Scientist: The target is a TusA family sulfurtransferase from Sulfuritalea sp., possibly just part of the full protein, and the design is a 79-residue minibinder.

Target: MTDNATVTLDTSGLPCPAPLLGAKKLVDDLQPGQVLKLISDCQGTADDLFAWAKYTGNQVLDSKKLADGKTAYLIQRAGSAAATPIAHVTLDMRGVSCPGPIVQAKKLLEGMKAGEVLQLVSDCPGSADDIVSWAKAGAAELLFSHETGKGIHEFYLRRK

Starting binder: QNLRYYRPSPTFRELERIAREFLENLGDIRLIIRAAEALIRFLREGPRSREERRFARFLARLLAYAIKEYIRERRRRRQ

Co-folded model of the target and the binder:
Amino acid sequence: MTDNATVTLDTSGLPCPAPLLGAKKLVDDLQPGQVLKLISDCQGTADDLFAWAKYTGNQVLDSKKLADGKTAYLIQRAGSAAATPIAHVTLDMRGVSCPGPIVQAKKLLEGMKAGEVLQLVSDCPGSADDIVSWAKAGAAELLFSHETGKGIHEFYLRRK
Amino acid sequence: QNLRYYRPSPTFRELERIAREFLENLGDIRLIIRAAEALIRFLREGPRSREERRFARFLARLLAYAIKEYIRERRRRRQ
């Protein structure tokens, strides 16, 4: 793991959700774009961090397993107060090869009302590029995207 | 595909909206109360997916810790 973090917090030995609570405290004091390195050995830390990051706009940039059941996370303070949009429809396309996720998202968006938001969940490697190209063609507006770790991407698309 | 999509209920969407505010300020008692009330309303209706149940459990655990921290901080400040 590249160790360019502004601050490191080691929460080894503390139960969940203490690592998240400590991480939030430090991240809130960082400048936008600065990075916290969080070390934790409770198994729920990844889930806690990704849920928190999704709704606060912070980002988990990387995670790496370490020795002794520990994991290191790089967490970046958000550069803006952009909130994850609230979706009117959720579409889970994990396990489906590209271009399946965008094909299905396109069909679903055609049946949605103008202004409604679709959350697309995908784990195929090309889905980010496919979505960007599709949005540039004017079919939908890409409001927000983020990677949740383990190659899973979430896209928030507004029906025009 | 077998039912790969769904529409989250209005109570789940409201829970997400309030949770966003709560997650930004875990020590705000007003947000703790609002999030707890939203969680109760959502749970009375019932989760529609495993992801919704998982999110509800996450919020319940954070609310419990936030309440404990609020009480502990009040005691420290009185001393």

What is the site like?

Colleague: It spans a helical face around the target's Leu20, Trp52 and Tyr55, and a strand running from Val89 to Asp92. The binder's first and third helices meet the helical face, while its N-terminal loop follows the strand. All structures and binding effects here are computed predictions, with none measured in a laboratory.

Scientist: How would R4L/L26R change the binder's engagement with the target?

Colleague: It is predicted to weaken engagement, so the starting design remains the incumbent, our best so far. The binder's loop residue Arg4 hydrogen-bonds to the backbone of the target's Asp92 and Arg94, and Leu26, in another loop, rests against the target's Lys24. The variant has no reliable pose. Leucine cannot make side-chain hydrogen bonds, and arginine may repel the lysine, but either substitution could be responsible.

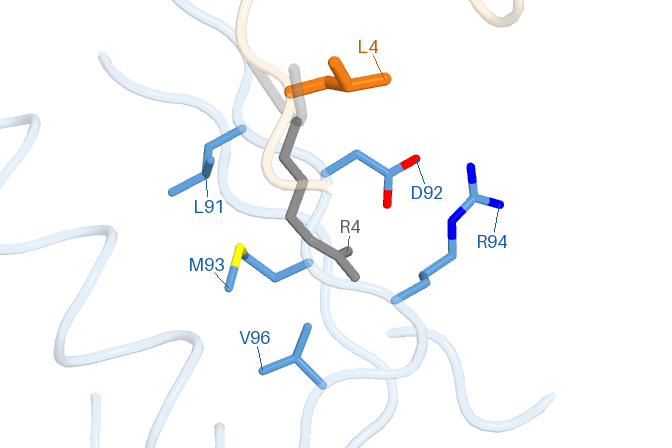
R4L near the target's Asp92, Met93 and Arg94, with the old side chain gray, the new one orange and target residues blue. Only one of the repeated predictions is pictured each time, with dashes for its possible hydrogen bonds; the description keeps to bonds found in a majority of the models.

Scientist: Would L62P leave the binder binding any differently from the incumbent?

Colleague: Yes, more weakly in the model. Leu62, in the binder's third helix, nestles against the target's Pro17 and Leu20. Proline probably both shrinks that greasy contact and disrupts the helix, and no dependable pose emerges.

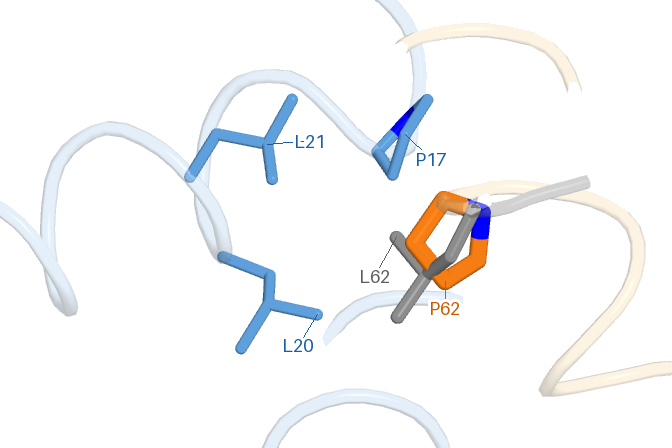
L62P beside the target's Pro17, Leu20 and Leu21.

Scientist: Would R13Y/F58K help or hurt the interaction?

Colleague: It is expected to hurt. The binder's first-helix Arg13 touches the target's Ile86, and its third-helix Phe58 lies against the target's Leu20, Asp48 and Ala51. The variant cannot be placed with confidence. Lysine may suit that partly nonpolar patch poorly, though this step cannot separate the two substitutions.

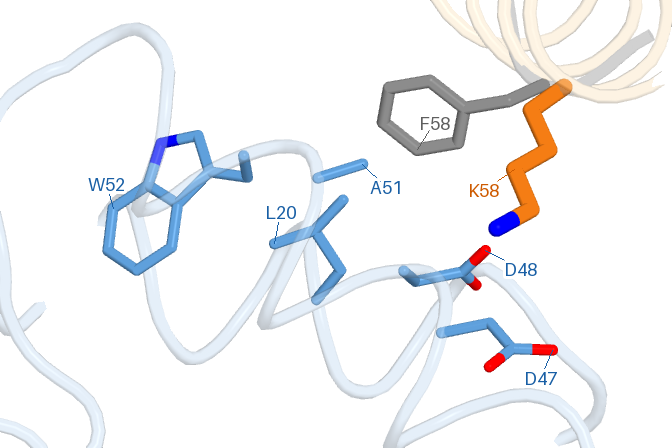
F58K, laid onto the earlier design's pose, near the target's Leu20, Asp48, Ala51 and Trp52.

Scientist: After R4M/Y6D, does the binder attach better than before?

Colleague: No, it is predicted to attach less well. The binder's Arg4 and Tyr6 pair backbone to backbone with the target's Asp92 and Thr90, and Tyr6 also leans on Thr90. The variant's pose is uncertain. Losing the arginine's hydrogen bonding, the aromatic ring, or both may loosen the loop.

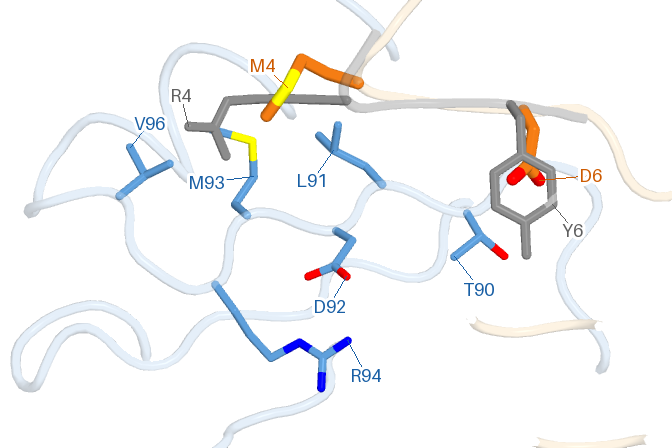
R4M/Y6D along the target's Thr90 to Arg94.

Scientist: Should the E51D variant bind worse than the incumbent?

Colleague: No, it should bind better by prediction, and it becomes the incumbent. The binder's third-helix Glu51 forms a salt bridge with the target's Arg94, which the shorter aspartate keeps. It may hold that bridge with less flexibility. However, it also approaches the target's like-charged Asp92, and the binder's Arg50 and Arg54 approach Arg94, so the contacts don't clearly explain the gain.

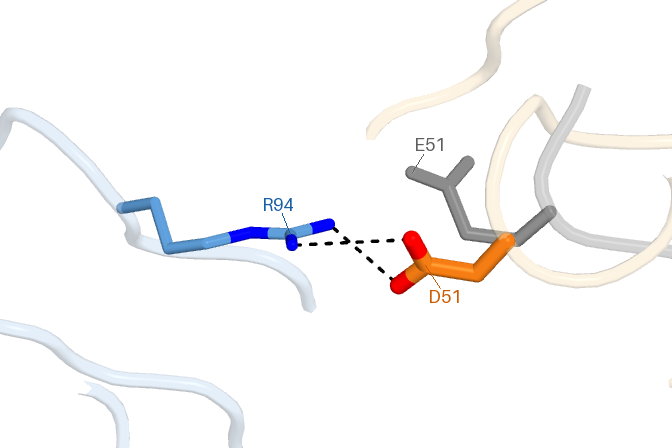
E51D beside the target's Arg94.

Scientist: Is binding increased, decreased or unchanged by R20L?

Colleague: Decreased, in the prediction. The binder's first-helix Arg20 lies against the target's Tyr55 and Thr84 and hydrogen-bonds to the Thr84 backbone. Leucine lacks both the reach and the polar tip, which may be why no convincing pose remains.

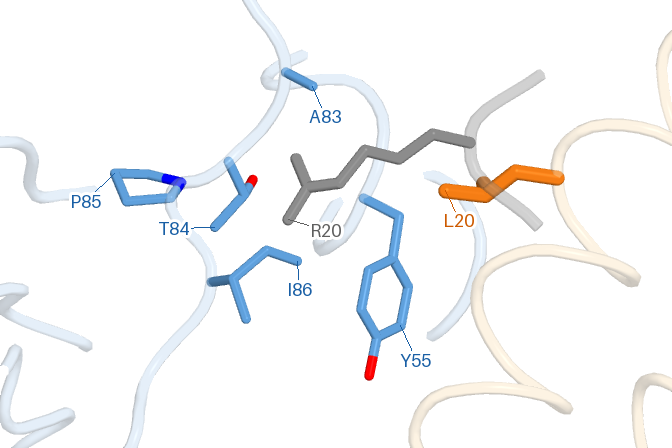
R20L near the target's Tyr55, Ala83 and Thr84.

Scientist: What would F58D do to engagement?

Colleague: It greatly weakens predicted engagement, leaving no reliable pose. In the incumbent, the binder's Phe58 fits among the target's Leu20, Asp48, Ala51 and Trp52. Aspartate removes the ring and would put a negative charge near Asp48. Since the lysine-bearing variant also fared worse, I infer that this spot prefers nonpolar bulk to either charge.

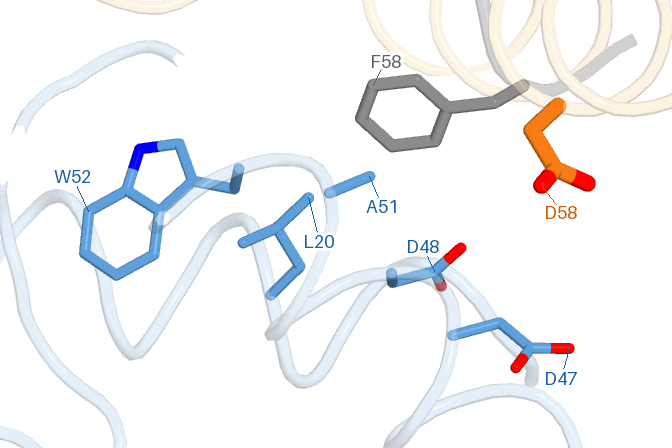
F58D among the target's Leu20, Asp47, Asp48, Ala51 and Trp52.

Scientist: Would E16Q make the binder bind any differently?

Colleague: No, essentially no differently in the model, so the incumbent stays. The binder's first-helix Glu16 touches and hydrogen-bonds to the target's Tyr55. Glutamine does both and also meets the target's Ile86, suggesting that the negative charge is dispensable.

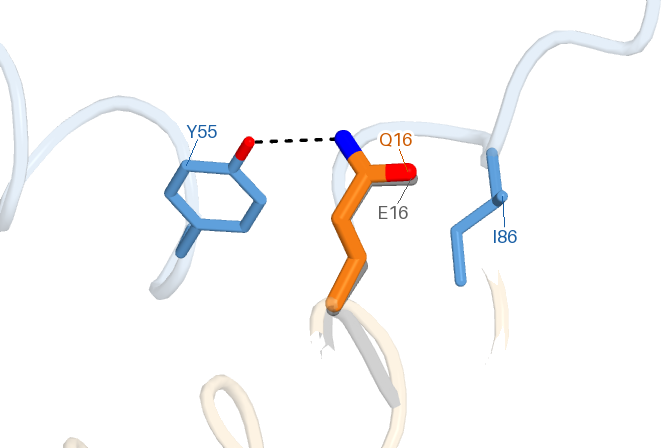
E16Q beside the target's Tyr55 and Ile86.

Scientist: Does Y65E help or hurt?

Colleague: It is predicted to help, and it is carried forward alongside E51D. The binder's third-helix Tyr65 touches the target's Pro17 and Leu21, and glutamate keeps both contacts, presumably through its methylene groups. The ring seems unnecessary, but no new contact accounts for the improvement.

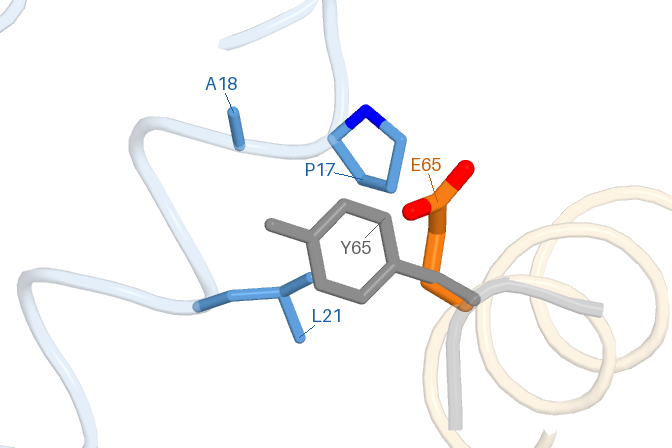
Y65E near the target's Pro17, Ala18 and Leu21.

Scientist: Does the binder attach better with E16M?

Colleague: No, far less well, by prediction. Methionine still touches the target's Tyr55 and Ile86 but loses the hydrogen bond to Tyr55. The binder's Arg20 also lets go of the target's Thr84, while its Arg13 gains bonds to the target's Ala87 and His88. Because glutamine was tolerated, the hydrogen bond is probably what position 16 needs.

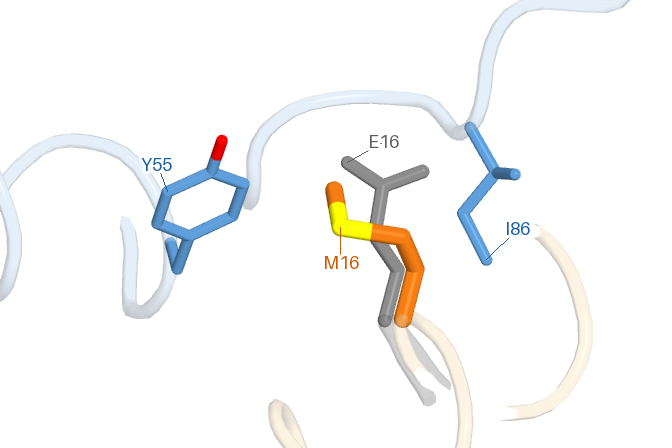
E16M beside the target's Tyr55 and Ile86.

Scientist: Should we expect the D51Q variant to bind worse?

Colleague: Yes, it is modelled as worse than the incumbent. The binder's Asp51 gives up its salt bridge with the target's Arg94, and glutamine hydrogen-bonds to the target's Gln119 instead. Both acids made the bridge, so a neutral hydrogen bond appears to be a poor replacement.

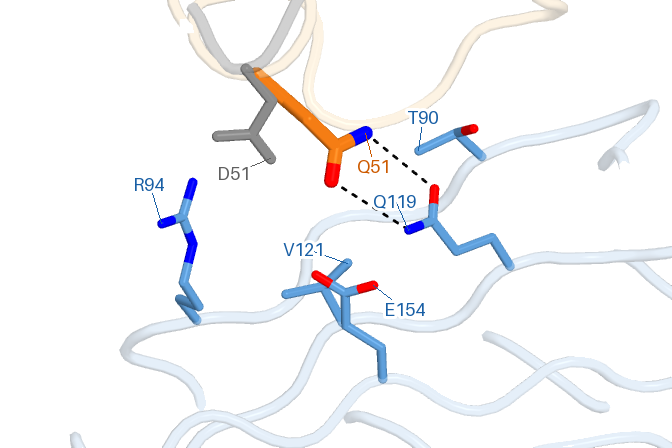
D51Q near the target's Thr90, Arg94 and Gln119.

Scientist: How would you classify the effect of E24L/E52Q on binding?

Colleague: Predicted binding is increased, and both substitutions join the incumbent. Like the glutamate before it, the binder's first-helix Leu24 touches the target's Thr56 and hydrogen-bonds through its backbone to the target's Lys24. The binder's third-helix position 52 has no lasting contact either way. Elsewhere, the binder's Arg4, Tyr5 and Arg20 gain contacts with the target's Asp92, Val89 and Ala82, respectively. Leucine may suit the threonine's methyl group, but neither substitution can take the credit alone.

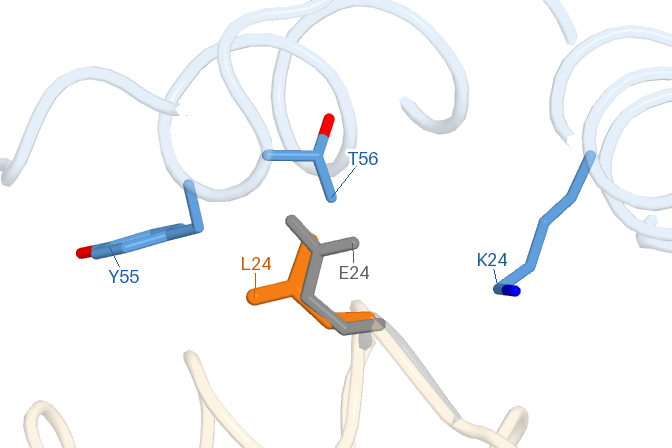
E24L near the target's Lys24, Tyr55 and Thr56.

Scientist: How would E69L change engagement?

Colleague: It leaves predicted engagement about unchanged, and is not kept. Neither side chain at this third-helix position holds a contact with the target. The binder's Arg20 loses its bond to the target's Ala82 backbone, at no evident cost.

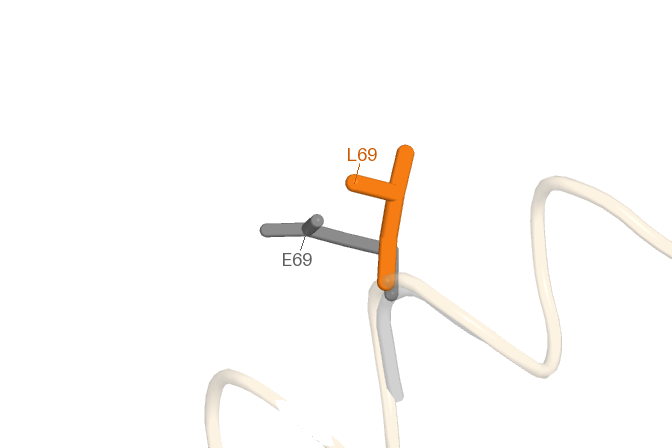
E69L, with no target residue close enough to be drawn.

Scientist: Would the binder bind any differently with R4Q?

Colleague: Yes, more weakly, the model suggests. Glutamine preserves the backbone pairing with the target's Asp92, but loses the arginine's packing there and its extra hydrogen bonds to the Asp92 and Arg94 backbone. This step isolates position 4 and points to the long, hydrogen-donating side chain, consistent with the earlier leucine and methionine variants.

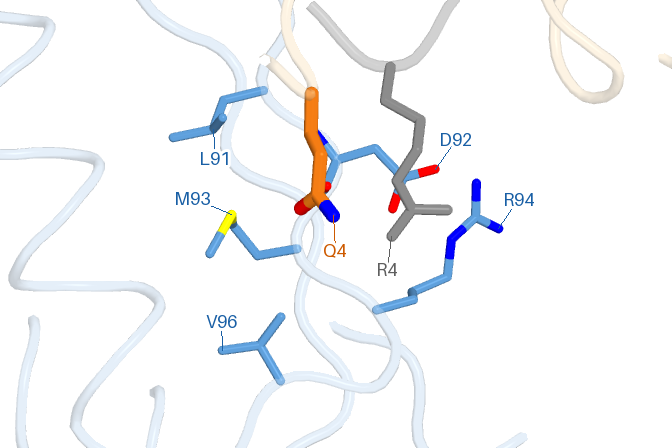
R4Q near the target's Asp92, Met93 and Arg94.

Scientist: Would F55Y help or hurt?

Colleague: It is predicted to hurt a great deal. The binder's third-helix Phe55 sits against the target's Tyr55, and the new tyrosine does too. The contacts don't explain so large a loss, though the added hydroxyl may be crowded or buried without a partner.

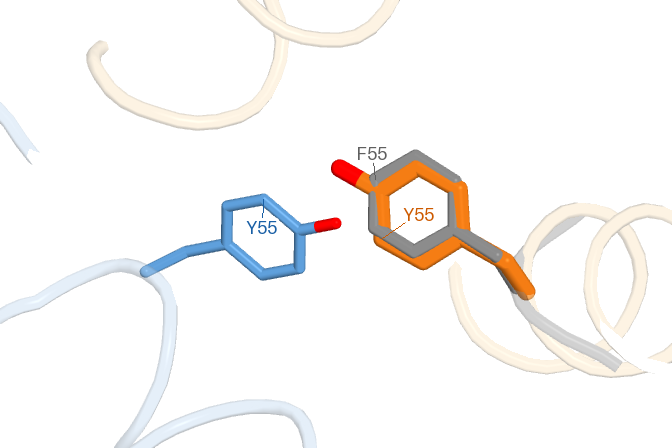
The binder's F55Y beside the target's Tyr55.

Scientist: After Y6H, does the binder attach better?

Colleague: No, less well in the prediction. Histidine keeps this loop position's backbone pairing and packing with the target's Thr90, and even adds a hydrogen bond to it. The binder's Arg20 loses its bond to the target's Ala82, but that also happened harmlessly with E69L. The cause is unclear; perhaps tyrosine's larger ring covers the strand better.

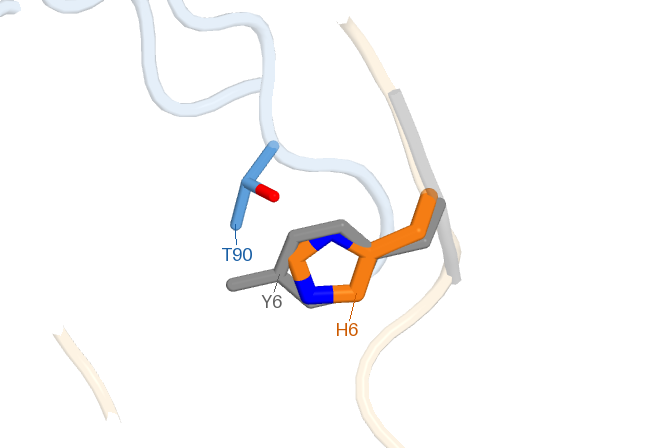
Y6H beside the target's Thr90.

Scientist: Should the R7Y/L62Q variant bind worse than the incumbent?

Colleague: Yes, far worse by prediction, with no trustworthy pose. The binder's loop residue Arg7 touches the target's Val89 and forms a salt bridge with its Glu116, while the binder's Leu62 meets the target's Pro17, Leu20 and Leu21. Tyrosine cannot make that bridge, and glutamine brings polarity to a greasy patch. Either or both could matter.

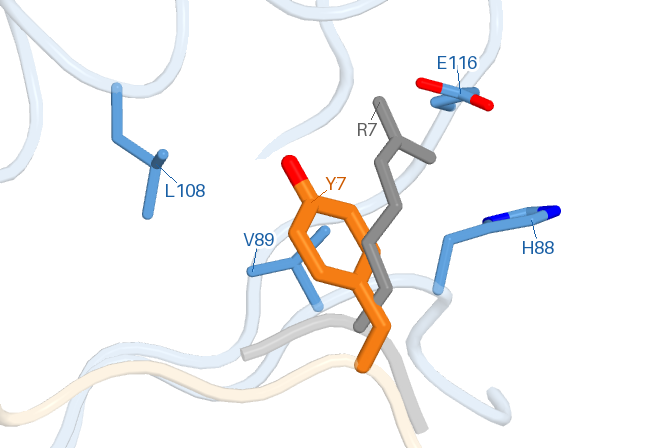
R7Y near the target's Val89, Leu108 and Glu116.

Scientist: Is binding increased, decreased or unchanged with R50H?

Colleague: About unchanged in the model, so the incumbent stands. Neither arginine nor histidine at the binder's third-helix position 50 keeps in touch with the target, which probably explains the tolerance.

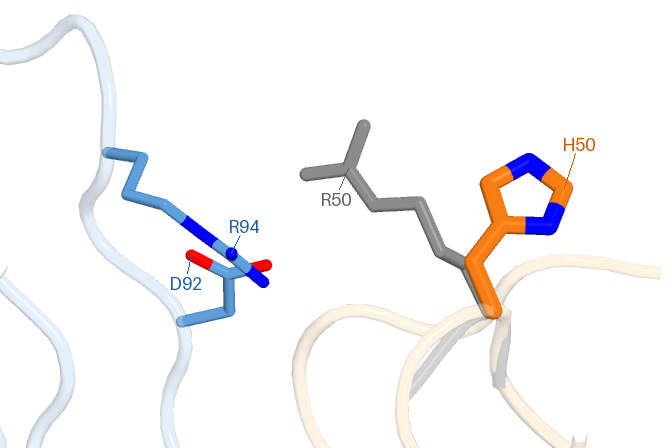
R50H near the target's Asp92 and Arg94.

Scientist: How would E16S/L26R change engagement?

Colleague: It weakens predicted engagement sharply, and the pose becomes unreliable. Serine may be too short to keep the binder's Glu16 hydrogen bond to the target's Tyr55, and arginine again replaces the binder's Leu26 beside the target's positive Lys24. Both variants containing L26R fared worse, but it never appears alone.

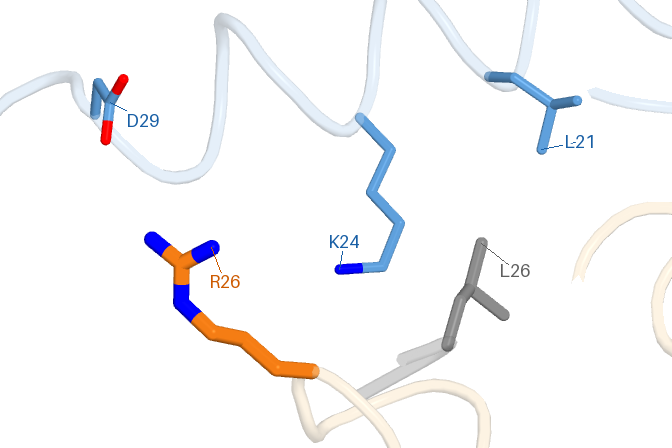
L26R, laid onto the earlier design's pose, near the target's Leu21, Lys24 and Asp29.

Scientist: Which design comes out best overall?

Colleague: The one carrying E24L/E51D/E52Q/Y65E, which has a confidently modelled interface and is predicted to bind far better than the start.

Final binder: QNLRYYRPSPTFRELERIAREFLLNLGDIRLIIRAAEALIRFLREGPRSRDQRRFARFLARLLAEAIKEYIRERRRRRQ

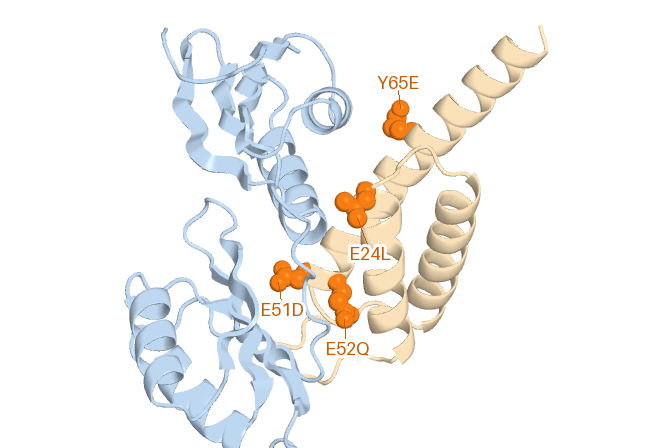
The whole final complex, with the target pale blue, the binder pale orange and the side chains that differ from the start as orange spheres.

Scientist: So what does this target want from a binder?

Colleague: Along the target's strand, the predictions favor backbone pairing supported by the binder's Arg4 and Tyr6, with Arg7 reaching the target's Glu116. Binder position 51 needs an acid, preferably aspartate, for the target's Arg94.

On the helical face, they favor nonpolar Phe55, Phe58 and Leu62 on the binder. Around the target's Tyr55, they favor glutamate or glutamine at binder position 16 and arginine at 20. Glu65 is preferred to tyrosine, and Leu24 with Gln52 is favored as a pair, while positions 50 and 69 tolerate the changes tried.

The predictions argue against charge at binder position 58, proline at 62, a hydroxyl on the ring at 55, and losing the polar contacts at 4, 16, 20 or 51. More tentatively, they also disfavor arginine at 26.